User: The surface a binder covers here belongs to a UspA domain protein from Actinomycetes. It combines helix, strand and loop, and mixes greasy side chains with charged and polar ones. The binder is a nanobody.

Target sequence: MAAKRIVVGVDGSEESKRALRWAARQAQLVGAELELITAWDIPVTFGVPVYADDVDLADAARQVLQETVAEVLGERPAVPVRPTVVQGQPARALVEASKDAELLVVGSRGRGGIVGALLGSTSDYCIRHAKCPIVVLHGDRDA
Starting binder sequence: EVQLVESGGGLVQAGGSLRLSCVASGITLRGNFNAWYRQPPGNERDWVATIYGESTTYADSVKGRFTVSRDNAKNTLYLQMNSLEPEDTATYYCWDFSKDIWGQGTLVTVSS

Predicted structure:
């Protein structure tokens, strides 16, 4: 039997940090490992791609994921953790990863969410399309 | 400059053991995700094992036979490979997540 896997979306927001913390506790209780997913993409300005090195954009995404893990889980996480950085839209990456996951965990809003909205576009899409059970973590007053 | 250098590969008989080393310079391995991958002749590069802190994960094909570890004082990643099979023949690469940098690889050949 393959190890149980919990997938968590990480974008550096406080909501994603709460989601990671909750998912790590859940993984410990059920004997699962964590897969952490951070997405990046090339910005386009006035129909012209920004001439930035793709390595620099990918490096920034890796740094966000690394810093989030260090802040939330420390250097000695209680569960196995595997990082994944993908180019593309975060919601699609999370839904794809959910196909083989026991659980998908996301914050209610992410870094680019509309202020005042109950759900960000990523969490809304994941709720509608995930291929496994999903947990959505709300802000401090709700958690 | 950031550099990863693997060593310890060679020819070994089936059932034997090898320990691979990956020495890092220009980065500190402590606190980072590091992994071993392998590329069998004529095939794609396959994930083998990942380490972060004391947490390790393994591909199903190597569980129970391979152990990844890290010596932070020597800034070195290790892969202990036991009960080797001909299917383990590959070039083994170490990888650092933070910089997405690879070593040049070390060849392991397992003869039957």
């Amino acid at each position: 039997m393959a190890a149980k896997r919990i997938v968590v979306g990480v974008d550096g927001s406080e909501e994603s940090k709460r989601a990671l913390r909750w998912a790590a506790r859940q993984a410990q209780l059920v004997g699962a490992e964590l897969e952490l997913i951070t997405a990046w993409d090339i910005p386009v300005t006035f129909g012209v791609p920004v001439y930035a090195d793709d390595v620099d954009l990918a490096d920034a995404a890796r740094q966000v994921l690394q810093e989030t893990v260090a802040e939330v889980l420390g250097e000695r996480p209680a569960v196995p953790v595997r990082p994944t950085v993908v180019q593309g839209q975060p919601a699609r990456a999370l839904v794809e990863a959910s196909k083989d996951a026991e659980l998908l965990v996301v914050g209610s809003r992410g870094r680019g969410g509309i202020v005042g909205a109950l759900l960000g576009s990523t969490s809304d899409y994941c709720i509608r399309h995930a291929k496994c059970p999903i947990v959505v973590l709300h802000g401090d007053r709700d958690a | 400059e950031v550099q990863l250098v693997e060593s310890g590969g060679g020819l070994v008989q089936a059932g034997g053991s090898l320990r691979l080393s990956c020495v890092a310079s220009g980065i500190t391995l402590r606190g980072n995700f590091n992994a071993w991958y392998r590329q069998p002749p004529g095939n794609e590069r396959d994930w083998v094992a990942t380490i972060y802190g004391e947490s390790t994960t393994y591909a199903d094909s190597v569980k129970g036979r391979f152990t990844v570890s890290r010596d932070n004082a020597k800034n070195t990643l290790y892969l202990q490979m036991n009960s080797l099979e001909p299917e383990d023949t590959a070039t083994y690469y170490c990888w650092d997540f933070s910089k997405d940098i690879w070593g040049q690889g070390t060849l392991v050949t397992v003869s039957s």

How does the starting design sit on that surface?

Reply: In the model, three CDRs share the work. In CDR1, the binder's F33 rests on the target's V69, V81 and P83, while R30 forms a salt bridge with E75. In CDR2, Y52 covers V69, E75 and P77, and E54 pairs with R76. In CDR3, F97 lies against R62, L65, P83 and V85, and D100 forms a salt bridge with R62. The structures and the rankings alike are computed: they reflect how good the interface is predicted to be, and no experiment stands behind them. This starting design is the first reference.

User: Take G to K at position 53 in CDR2 together with F to W at position 97 in CDR3. How does the binder compare with the reference in its predicted binding?

Reply: It is predicted to bind far worse, so the reference stays. G53 only grazes the target's E75, whereas F97 fills a greasy area around L65, P83 and V85. The model finds no reliable placement for K53 or W97, so their contacts are unknown. Perhaps the bulkier W doesn't fit where F did, but the two swaps aren't separated.

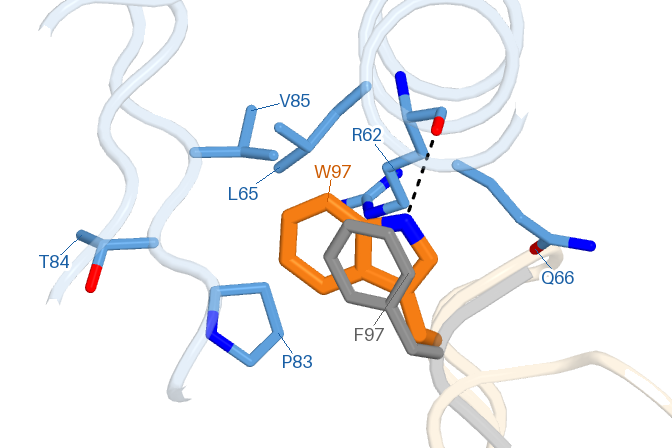
Close-up of F to W at position 97, with the old side chain in gray, the new one in orange and target residues including R62, L65, P83 and V85 in blue. Throughout, dashed lines are the polar contacts of just the one model drawn; the discussion ignores those that don't recur across predictions.

User: Next, T to Y at position 50, in CDR2. Is that expected to enhance affinity or reduce it?

Reply: Neither; it is predicted to rank about level, and the reference stays. T50 makes only slight contact with the target's V81. Y50 reaches R82 and P83 instead, so the model shows more contact without a better ranking. The contacts alone don't say why.

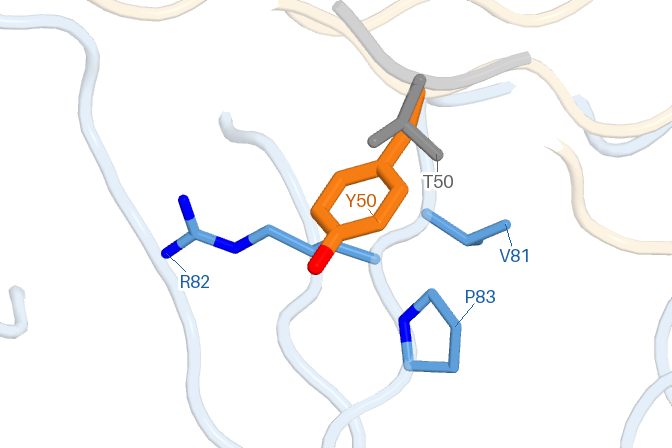
Close-up of T to Y at position 50, with the target's V81, R82 and P83.

User: Now three CDR2 swaps at once: Y to W at position 52, G to S at 53 and S to L at 55. Can they be regarded as beneficial for engaging the target?

Reply: No, the set is predicted to be severely detrimental, and it is dropped. Y52 starts with a hydrogen bond to the backbone of the target's G74, and S55 with hydrogen bonds to the backbone of P77 and V79. L55 can't make such bonds with its side chain, which may be part of the problem. The new placements are uncertain, though, and no single swap can be blamed.

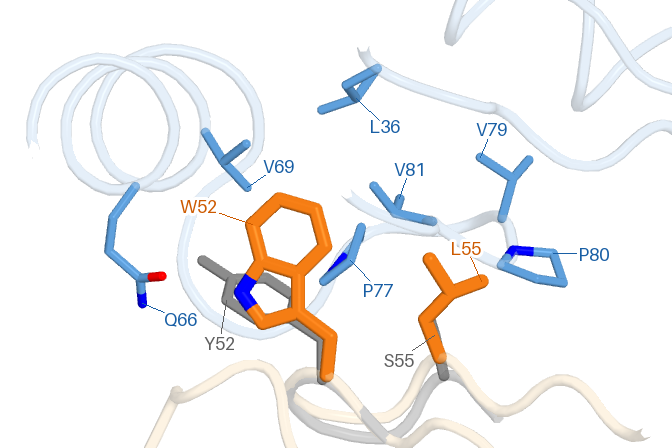
Close-up of Y to W at position 52 and S to L at position 55, laid onto the earlier design's pose, with target residues including V69, P77, V79 and P80.

User: What about F to L at position 33 in CDR1, on its own? How does it compare with the reference?

Reply: It is predicted to bind far worse, and the reference stands. F33 sits on the target's V69, V81 and P83, all nonpolar. L33 is nonpolar too, but it lacks the flat aromatic ring, and that loss is the likely reason. The model can't place L33 with confidence. Because this swap is made alone, the predicted drop belongs to it.

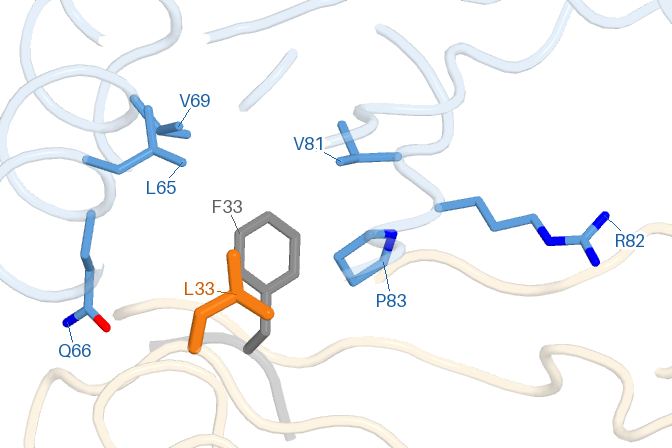
Close-up of F to L at position 33, with target residues including V69, V81 and P83.

User: Then F to V at position 33 with F to Y at position 97. Enhancing or reducing?

Reply: Expected to be strongly reducing, so neither swap is kept. The pair alters both aromatic anchors: F33 on V69, V81 and P83, and F97 on R62, L65, P83 and V85. V33 is smaller and has no ring, while Y97 keeps a ring but brings a polar hydroxyl to a largely greasy area. Neither is placed reliably, and their shares of the loss can't be told apart.

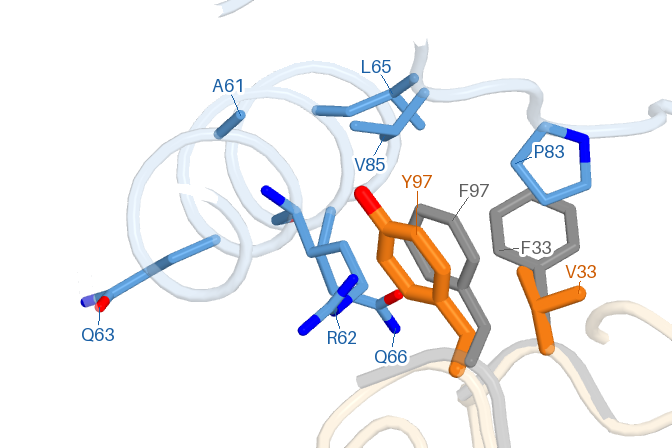
Close-up of F to Y at position 97 and F to V at position 33, laid onto the earlier design's pose, with target residues including R62, L65, P83 and V85.

User: Three CDR3 swaps: F to P at position 97, S to Y at 98 and D to S at 100. Is this set beneficial?

Reply: No, it is predicted to be severely detrimental, and the reference is unchanged. F97 gives up its aromatic ring, and D100 gives up the negative charge that pairs with the target's R62. S98 has little to lose, as it only brushes D59 and R62. Losing that charge next to an arginine plausibly hurts, but the three swaps come together and the new poses are unsure.

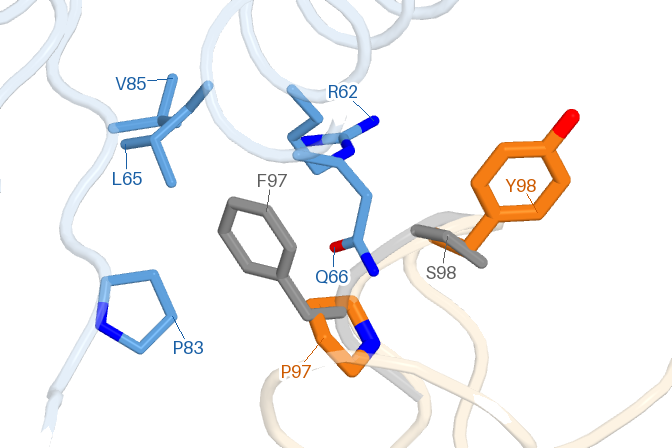
Close-up of F to P at position 97 and S to Y at position 98, laid onto the earlier design's pose, with target residues including R62, L65, P83 and V85.

User: Back to CDR2, with Y to W at position 52 and S to A at position 55. How does the binder compare?

Reply: It is predicted to bind comparably, so the reference stays. W52 shifts onto the target's L65, Q66, V69, V81 and P83, but the hydrogen bond to G74's backbone goes. A55 loses the bonds to P77 and V79. Elsewhere, F33 lets go of V69, F97 of L65 and W47 of R82. The gains and losses may roughly cancel.

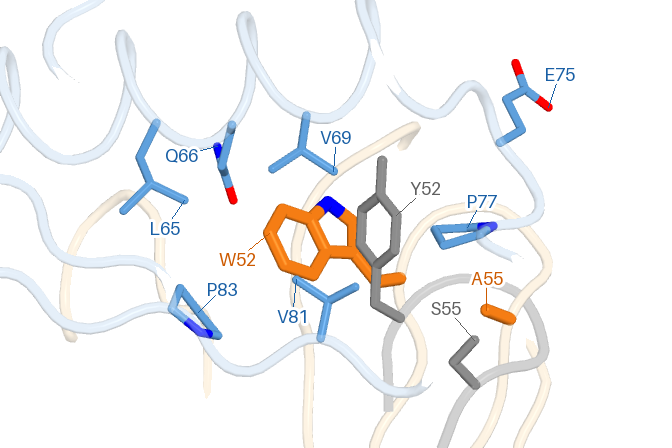
Close-up of Y to W at position 52 and S to A at position 55, with target residues including L65, Q66, V69 and P77.

User: Three more in CDR2: G to H at position 53, E to H at 54 and T to K at 57. Enhancing or reducing?

Reply: Expected to be reducing, by a plain margin, and none is kept. E54 holds a salt bridge with the target's R76, and T57 rests on P80. H54 lacks the negative charge that R76 pairs with, a likely cost. The new side chains have no dependable placement, and the shares of G53, E54 and T57 remain open.

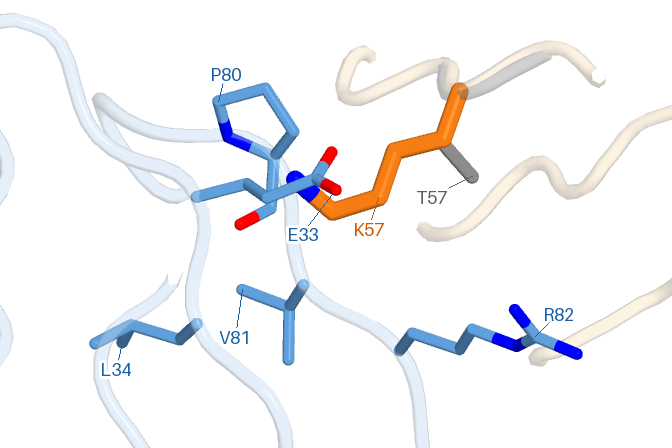
Close-up of T to K at position 57, laid onto the earlier design's pose, with target residues including E33, P80 and R82.

User: F to L at position 33 again, now with F to K at position 97. Is the pair beneficial?

Reply: No, it is predicted to be severely detrimental, and the reference holds. L33 alone already fares far worse, so K97's own effect is hidden. Still, K97 would put a positive charge near the target's R62 and among L65, P83 and V85, a poor match on charge and polarity. Neither new side chain is confidently placed.

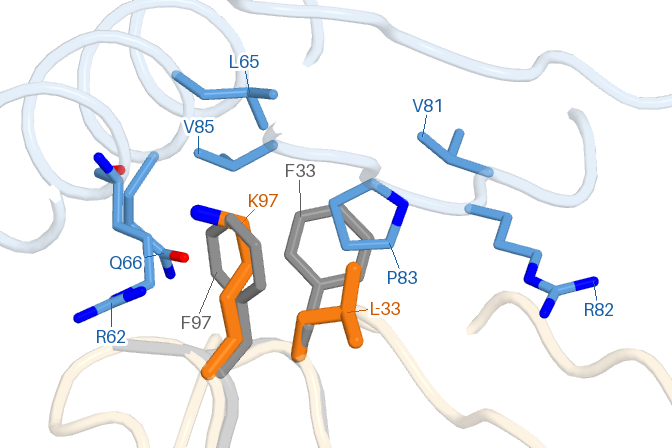
Close-up of F to K at position 97 and F to L at position 33, laid onto the earlier design's pose, with target residues including R62, L65, V81 and P83.

User: S to R at position 98 in CDR3, alone. How does it compare with the reference?

Reply: It is predicted to bind better, so R98 is carried forward in a new reference. S98 hardly meets the target. R98 forms a salt bridge with D59 and lies along Q63 and Q66, while its backbone hydrogen-bonds to R62. It does sit near R62's like charge, but the pairing with D59 probably outweighs that.

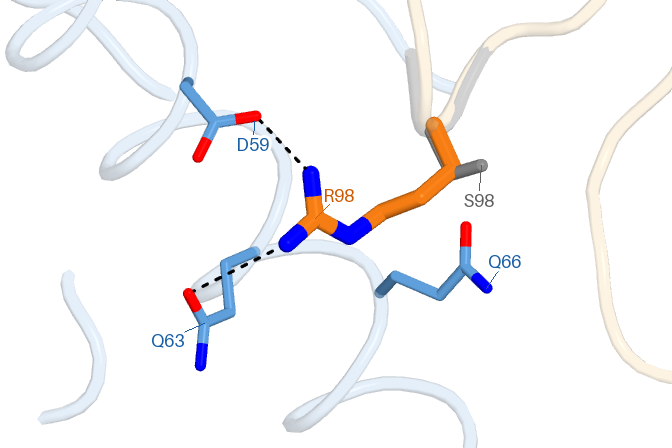
Close-up of S to R at position 98, with the target's D59, Q63 and Q66.

User: On that reference, R to A at position 30, F to Y at 33 and R to K at 98. Enhancing or reducing?

Reply: Expected to be strongly reducing, so R30, F33 and R98 all stay. A30 can't keep the salt bridge with the target's E75. Y33 keeps a ring but adds a hydroxyl facing V69, V81 and P83, and K98 keeps the positive charge. The lost charge at position 30 is one plausible cause, but the model has no firm pose and the swaps aren't isolated.

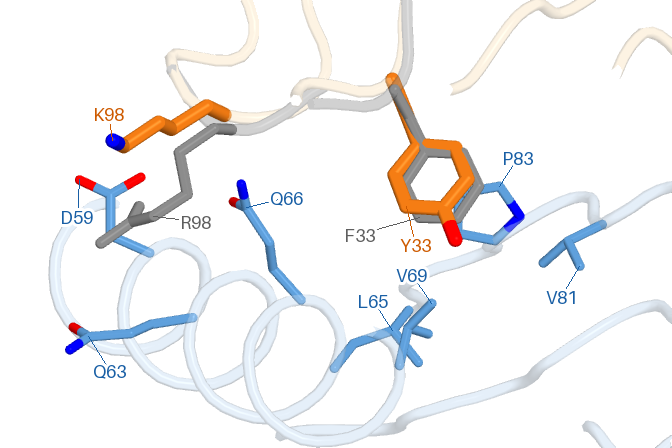
Close-up of F to Y at position 33 and R to K at position 98, with target residues including D59, Q66, V69 and V81.

User: F to M at position 33 with S to L at position 55. Beneficial?

Reply: No, predicted to be severely detrimental, and the reference is unchanged. M33 is nonpolar but not aromatic, so it may cover the target's V69, V81 and P83 less well than F33 does. L55 again removes the side chain that bonds to the backbone of P77 and V79. Both placements are uncertain, and either swap could carry the loss.

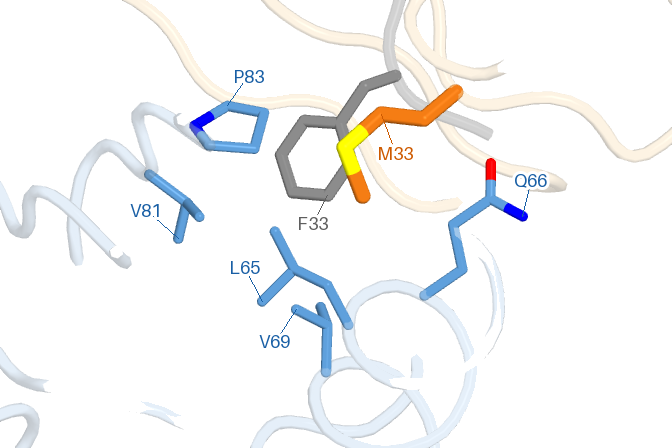
Close-up of F to M at position 33, with target residues including V69, V81 and P83.

User: Y to W at position 52 returns, this time with T to P at position 56. How does the binder compare?

Reply: It is predicted to bind better, and both swaps join the reference. W52 now meets the target's Q66, V69, A70 and P77 and keeps the hydrogen bond to G74's backbone. P56 has no steady contact of its own. The larger aromatic surface of W is a plausible source of the gain, though P56 may contribute indirectly.

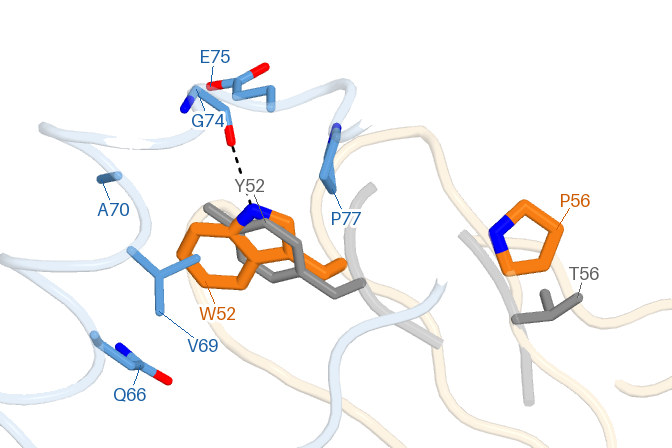
Close-up of Y to W at position 52 and T to P at position 56, with target residues including Q66, V69, A70 and G74.

User: G to R at position 31 in CDR1, T to G at 57 and D to N at 100. Enhancing or reducing?

Reply: Expected to be strongly reducing, so all three are dropped. R31 gains a salt bridge with the target's E75 but loses its backbone bond to Q66. G57 touches P80 less, and N32 and F97 come away from Q66. N100 still lies on R62 but has no negative charge to offer it, which may matter most; the step doesn't prove it.

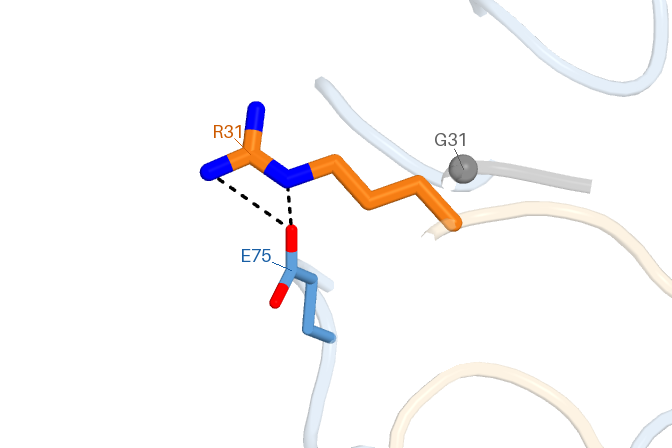
Close-up of G to R at position 31, with the target's E75.

User: G to R at position 31 and T to G at 57 once more, now with T to I at position 50 and D100 left alone. Beneficial?

Reply: Yes, predicted to be beneficial, and all three enter the reference. R31 keeps its backbone bond to the target's Q66, and I50 lies on R82 and P83. R98 gains a hydrogen bond to Q66, while N32 and F33 lose theirs. Nonpolar I50 may suit P83, but Y50 reached the same two residues without a gain, so the contacts don't settle the cause.

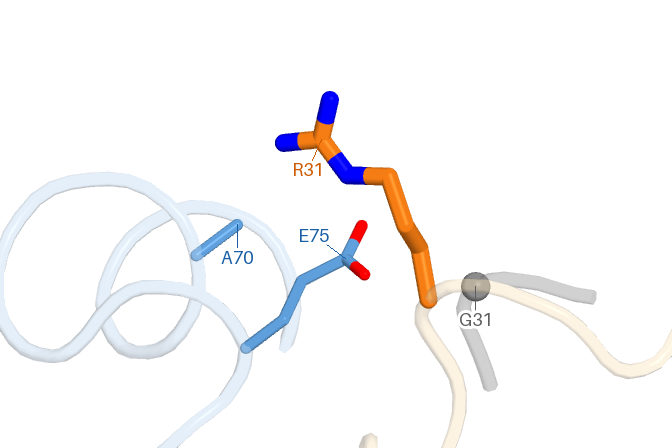
Close-up of G to R at position 31, with the target's A70 and E75.

User: Last, F to L at position 33 with K to R at position 99 in CDR3. How does it compare?

Reply: It is predicted to bind far worse, and the reference stands. K99 only skims the target's R62, and R99 keeps its positive charge. L33 again lacks the ring that covers V69, V81 and P83, and it fares far worse alone in the starting design, so it is the likelier cause. Neither pose is firm.

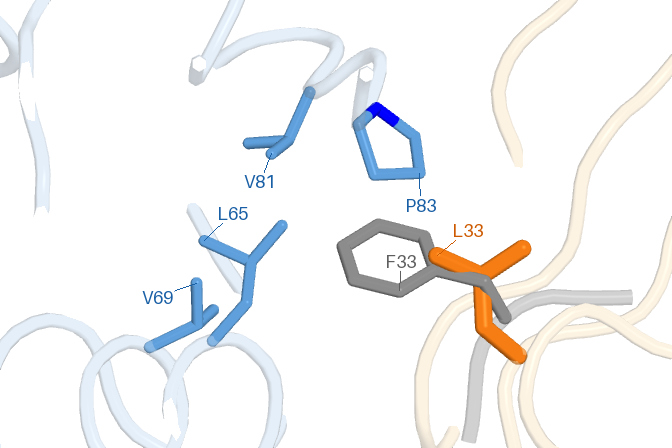
Close-up of F to L at position 33, with the target's L65, V69, V81 and P83.

User: So which design ends up best, and what does this target want from a binder?

Reply: The best is the reference carrying R31, I50, W52, P56, G57 and R98, predicted to rank far better than the start.

Final binder sequence: EVQLVESGGGLVQAGGSLRLSCVASGITLRRNFNAWYRQPPGNERDWVAIIWGESPGYADSVKGRFTVSRDNAKNTLYLQMNSLEPEDTATYYCWDFRKDIWGQGTLVTVSS

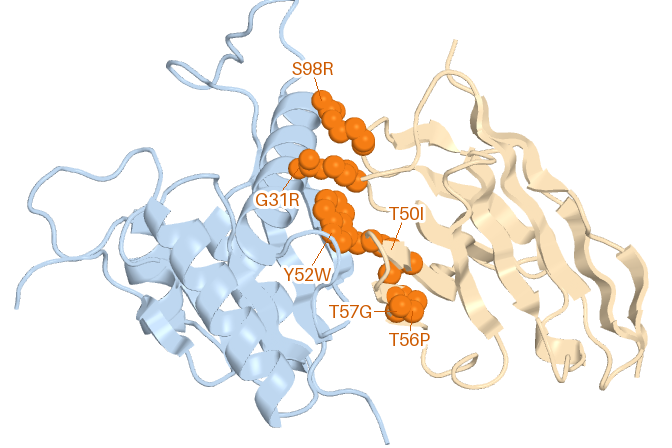
The whole final complex, with the target in pale blue, the binder in pale orange and the side chains that differ from the start as orange spheres.

The predictions favor an aromatic F at position 33 against V69, V81 and P83. L fails there alone, and V, M and Y fail in combinations. F at 97, against R62, L65, P83 and V85, also looks worth keeping, though W, Y, P and K are only tried alongside other swaps.

Position 98 wants a long, positively charged side chain to pair with D59; R is the clearest single gain. Position 100 seems to want a negative charge for R62, since both sets that remove it fall far behind. E54 opposite R76 and R30 opposite E75 are sensible to keep for the same reason, with less certainty.

At position 52, a broad aromatic that holds on to G74's backbone is favored, but W's gain arrives with P56. At 55, a small polar S can bond to the loop's backbone; L appears only in sets that fail. Position 50 tolerates change, and I50, R31 and G57 are supported only as a group.

What to avoid is trimming the aromatic anchors, removing charges that have a partner, or counting new contacts as proof of better binding.